User: A phenylalanine sits at one edge of a leucine-rich patch on my target, an AraC family transcriptional regulator from Pseudomonadota, possibly just one domain of it.

Target: MCPAFQGAAPEGTSFQQTLDTLRESLAYHYLRNTTMSSAEISFLLGFDDSNSFARAFHSWTGKTPHKVRTEIGVSNSESNADTAGV

Starting minibinder: DSPASRSRKANLFGLMDWAKEQIKKLAKRLAKKHPKKKKVLEAIKNEFYAEIAKIKKEVEANEVDGKLWLEFIQKIANAIPKAVAKMMKAIN

What holds them together?

Advisor: The structures and binding outcomes here all come from computational prediction, not measurement. Binder helices 1 and 3 cover the target's Leu19, Leu22 and Leu26 and reach its Phe43 and Leu44.

User: Binder Val84, in helix 3, rests against target Leu44. If p.Val84Ile were built, would it beat the starting design?

Advisor: Probably not; it is predicted to fall short. Isoleucine still meets Leu44, so its extra bulk may fit poorly.

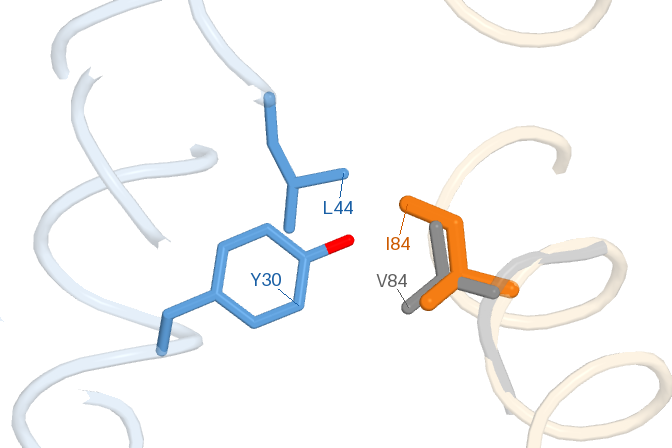
The p.Val84Ile site, with the old side chain gray, the new one orange, and target Tyr30 and Leu44 blue. In every panel, a dashed line is a polar contact in that particular model; some don't hold up in repeat predictions, and the text doesn't count them.

User: Binder Lys25, in helix 1, grazes target Phe43. Is binding better or worse after p.Lys25Ala?

Advisor: Worse, by prediction. Alanine sits against Phe43, so the contacts don't explain the loss.

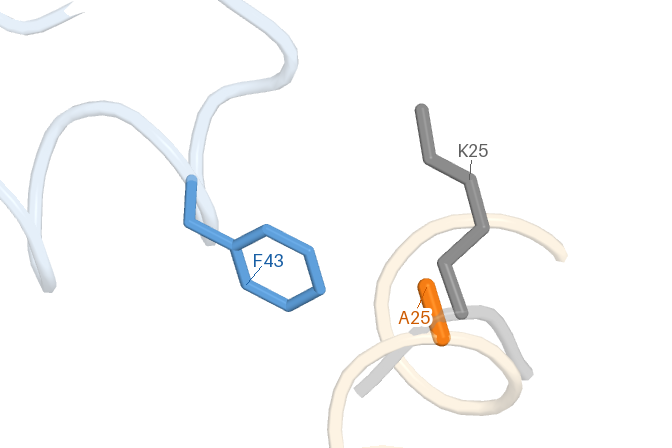
Mutation p.Lys25Ala beside target Phe43.

User: Binder Asn78, in helix 3, has no lasting target contact. Does p.Asn78Asp push affinity up or down?

Advisor: Up, in the model, making this design the current lead. Aspartate forms no lasting contact either; its charge might help indirectly.

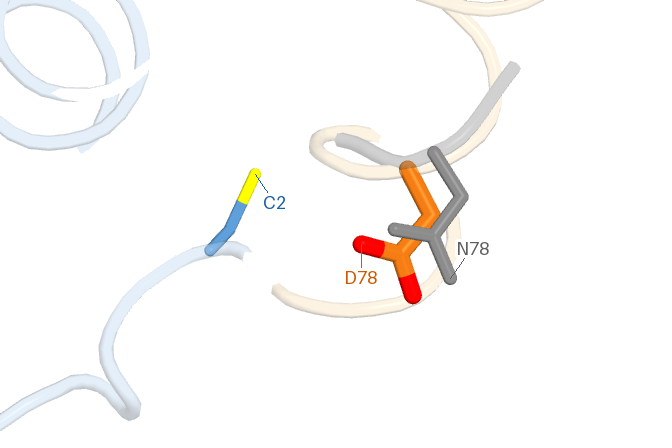
Mutation p.Asn78Asp with target Cys2.

User: Binder Trp18, in helix 1, spans target Leu19, Leu22, Arg23, Leu26 and Leu45. Would p.Trp18Gln beat the current lead?

Advisor: Probably not; predicted binding falls far short. The binder cannot be placed reliably, which suggests that the broad ring anchors it on the leucines.

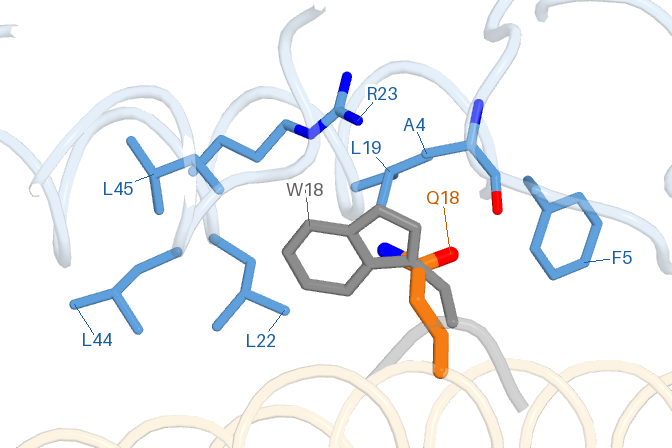
Mutation p.Trp18Gln among target Leu19, Leu22, Arg23 and Leu45.

User: Binder Ile73, in helix 3, contacts target Phe5 and Thr18. Better or worse after p.Ile73Arg?

Advisor: Far worse, the prediction says. Arginine only brushes target Thr18 and Thr21; a long, charged chain probably suits this close packing badly.

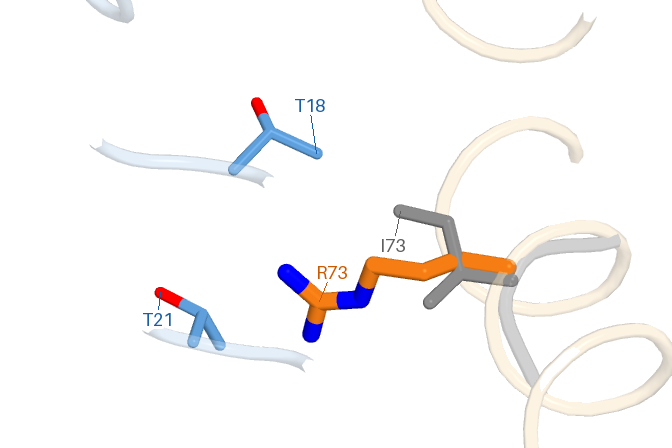
Mutation p.Ile73Arg near target Thr18 and Thr21, with the old binder overlaid on the new pose.

User: Binder Leu15, in helix 1, lies against target Phe15, Thr18, Leu19 and Leu22. Which way does p.Leu15His move affinity?

Advisor: Down, as modelled. Histidine hydrogen-bonds to Thr18 but loses Leu22, and binder Asn11 stops packing against Thr18. The polar bond apparently cannot repay the lost packing.

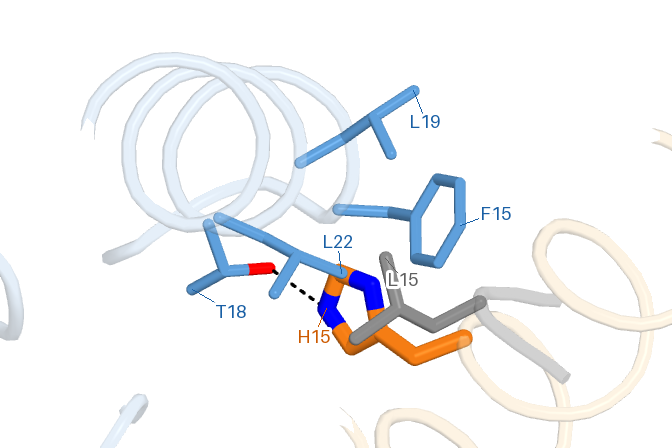
Mutation p.Leu15His among target Phe15, Thr18, Leu19 and Leu22.

User: Binder Gly66, in helix 3, lacks a consistent target contact. Would a p.Gly66Gln design bind more tightly?

Advisor: Probably not; they are predicted to be about even, so glycine stays. Glutamine finds no regular partner, and binder Leu15 loses target Thr18 at no evident cost.

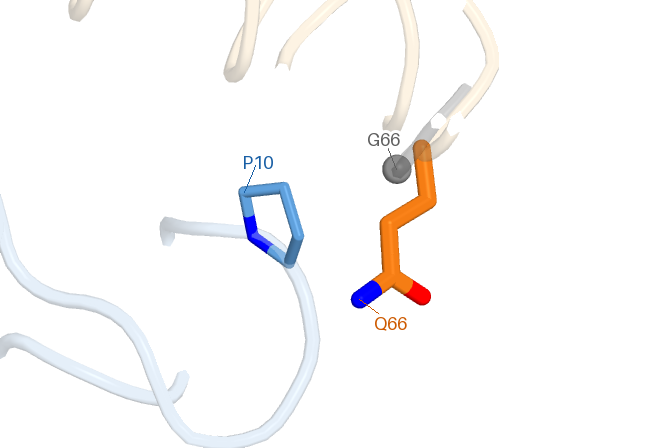
Mutation p.Gly66Gln with target Pro10.

User: Binder Arg29, in helix 1, meets target Phe43, and binder Ile80, in helix 3, meets target Leu26. Better or worse with p.Arg29Ile and p.Ile80Phe together?

Advisor: Much worse in the model, with no dependable binding arrangement. The new ring might crowd the interface, or arginine's reach might be missed; neither mutation can be blamed alone.

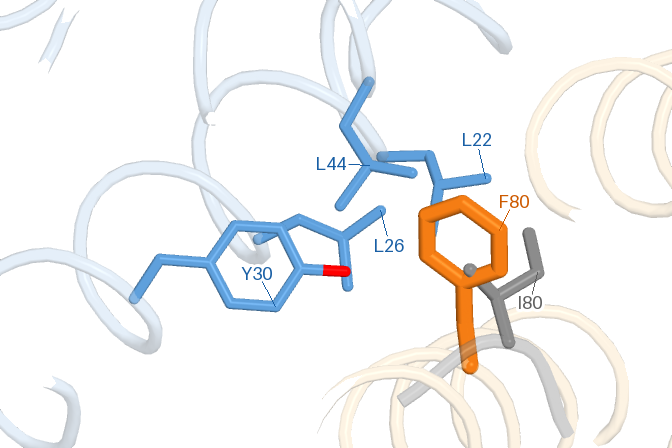
Mutation p.Ile80Phe among target Leu22, Leu26, Tyr30 and Leu44.

User: The binder's own Leu26, in helix 1, touches target Phe43. Does p.Leu26Asn raise or lower affinity?

Advisor: It is expected to lower it. Asparagine contacts target Leu44 instead, probably sacrificing a useful nonpolar contact with the ring.

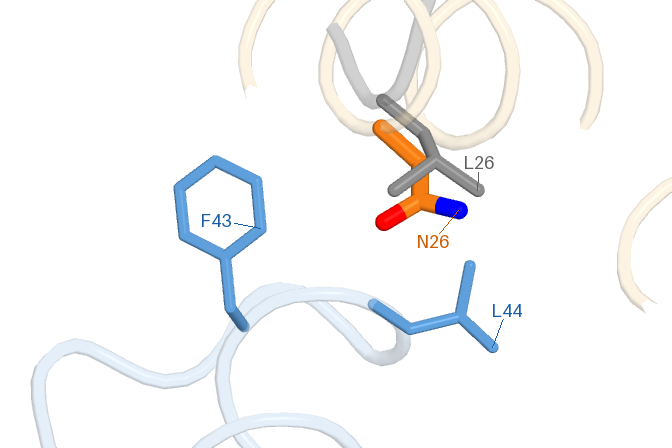
Mutation p.Leu26Asn beside target Phe43 and Leu44.

User: Binder Asn11, in helix 1, touches and hydrogen-bonds to target Thr18. Would p.Asn11Asp outdo the current lead?

Advisor: Most likely, yes; predicted binding improves, and this becomes the current lead. Aspartate hydrogen-bonds to target Ser14 and nestles against Ser14, Phe15 and Thr18. Negative charge often suits the start of a helix, which may apply to this target helix. Binder Trp69 gains a hydrogen bond to Thr18 and binder Ile73 gains target Thr21 and Leu22, although binder Trp18 loses target Leu26.

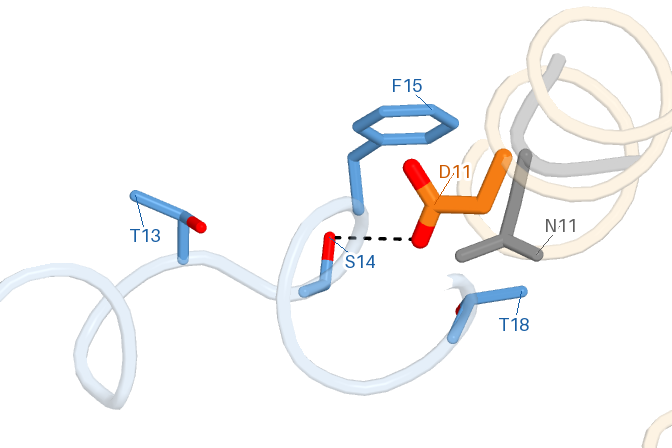
Mutation p.Asn11Asp beside target Thr13, Ser14, Phe15 and Thr18.

User: Binder Ile73 now contacts target Thr18, Thr21 and Leu22. Better or worse after p.Ile73Val?

Advisor: Far worse, as computed. Valine scarcely reaches those residues, and binder Trp69 loses its hydrogen bond. Being nonpolar seems insufficient without isoleucine's length.

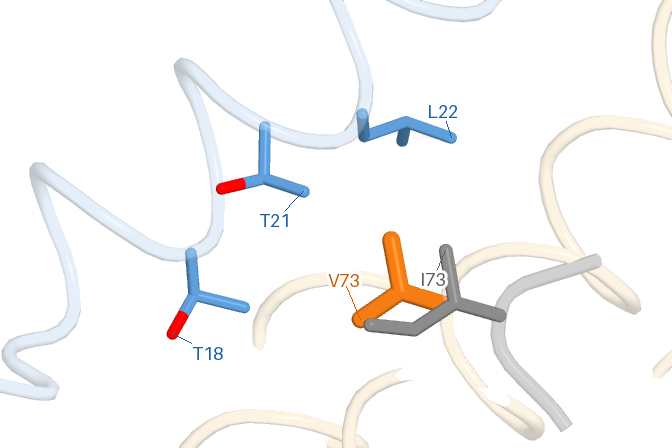
Mutation p.Ile73Val facing target Thr18, Thr21 and Leu22.

User: Binder Leu70, in helix 3, skims target Thr21. Does p.Leu70His send affinity up or down?

Advisor: Down, by prediction. Histidine skims Thr21 too, leaving the cause unclear.

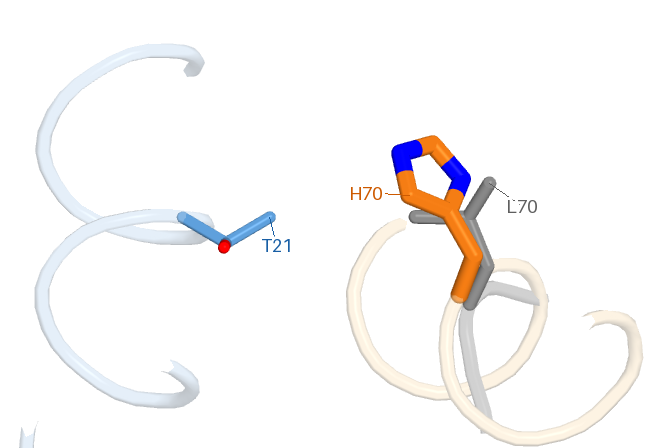
Mutation p.Leu70His near target Thr21.

User: Back at binder Val84, against target Leu44, would p.Val84Met beat the current lead?

Advisor: Probably not; modelled binding is far weaker. Methionine keeps Leu44, which binder Leu26 now also touches. As with isoleucine, a larger side chain may disturb the fit.

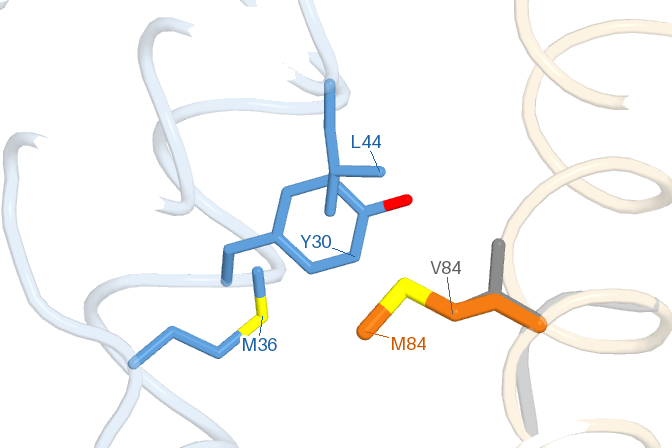
Mutation p.Val84Met near target Tyr30, Met36 and Leu44, with the old binder overlaid on the new pose.

User: Binder Leu15 contacts target Thr18, Leu19 and Leu22, while binder Pro81, in helix 3, contacts target Leu26, His29 and Tyr30. Better or worse with p.Leu15Ala plus p.Pro81Ile?

Advisor: Better, in the prediction, so both join the current lead. Alanine only grazes target Phe15, Thr18 and Leu22, while isoleucine keeps Leu26 and His29. Binder Trp18 and Ala77 both pick up target Leu26. Replacing proline may steady helix 3, but the mutations' contributions cannot be separated.

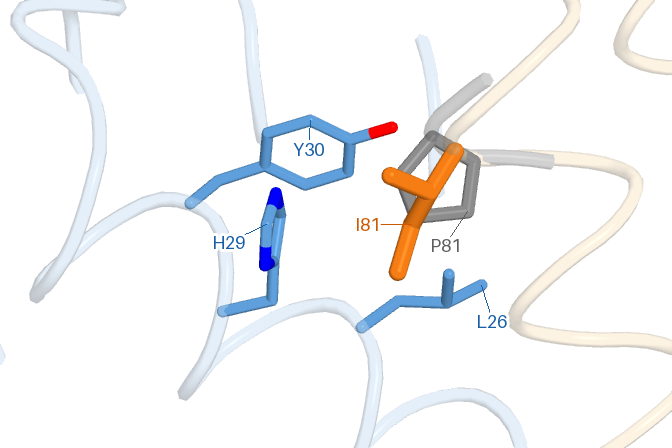
Mutation p.Pro81Ile beside target Leu26, His29 and Tyr30.

User: Binder Asp11 now hydrogen-bonds to target Ser14 and the backbone of Phe15, touching both and Thr18. Which way does p.Asp11Phe push affinity?

Advisor: Sharply down, as modelled. Phenylalanine touches the same residues without either hydrogen bond, suggesting that those bonds matter more than bulk.

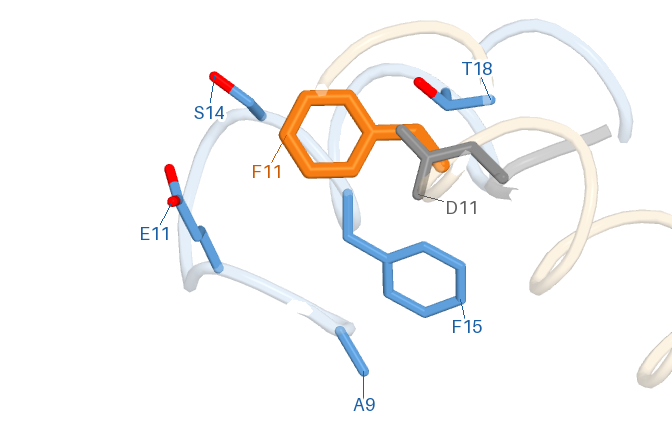
Mutation p.Asp11Phe near target Ser14, Phe15 and Thr18.

User: Binder Ala15 lightly touches target Phe15, Thr18 and Leu22. If built, would p.Ala15Glu come out ahead?

Advisor: Probably not; it is predicted to fall far behind. No reliable placement emerges, plausibly because burying a charge among nonpolar residues is costly.

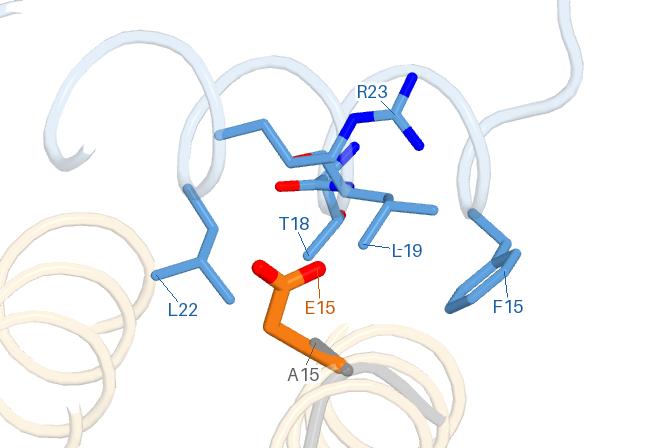
Mutation p.Ala15Glu overlaid on the earlier design's pose, near target Phe15, Thr18, Leu19, Leu22 and Arg23.

User: From that same lightly touching alanine, is binding better or worse after p.Ala15Val?

Advisor: Neither; it is expected to be similar, and alanine stays. Valine settles against target Phe15, Thr18, Leu19 and Leu22, but binder Trp18 loses target Leu26, perhaps cancelling the gain.

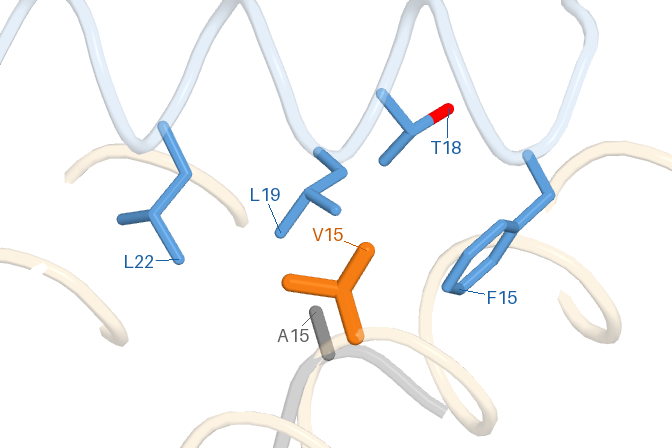
Mutation p.Ala15Val among target Phe15, Thr18, Leu19 and Leu22.

User: Which design is best overall, and what does this target want?

Advisor: The best carries p.Asn11Asp, p.Leu15Ala, p.Asn78Asp and p.Pro81Ile. It is predicted to bind far better than the start, with a confidently modelled interface.

Its sequence: DSPASRSRKADLFGAMDWAKEQIKKLAKRLAKKHPKKKKVLEAIKNEFYAEIAKIKKEVEANEVDGKLWLEFIQKIADAIIKAVAKMMKAIN

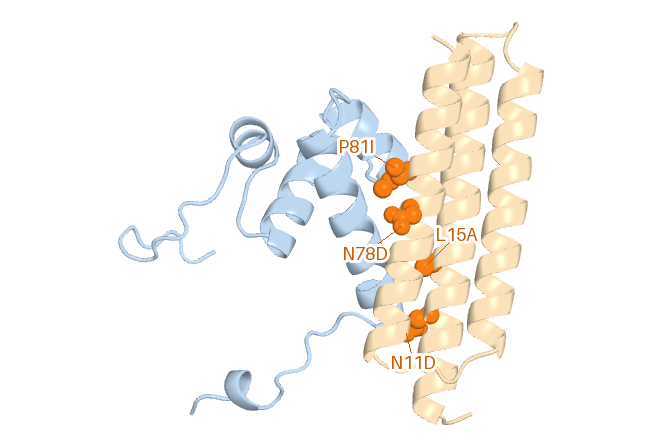
The final complex, with the target pale blue, the binder pale orange, and side chains that differ from the start as orange spheres.

The predictions favor a closely fitted nonpolar core: binder Trp18, Ile73, Ile76, Ala77, Ile80 and Ile81 over the target's leucines, with compact Val84 against target Tyr30 and Leu44. Binder Lys25, Leu26 and Arg29 surround target Phe43. At the other end, they favor hydrogen bonds from binder Asp11 to target Ser14 and Phe15, and from binder Trp69 to target Thr18.

On the binder, they also favor a nonpolar residue at 15, where alanine suffices, and, for unclear reasons, aspartate at 78 and leucine over histidine at 70. They argue against trading Trp18 or Leu26 for polar amides, shortening or charging Ile73, enlarging Val84, or losing the hydrogen bonds at 11.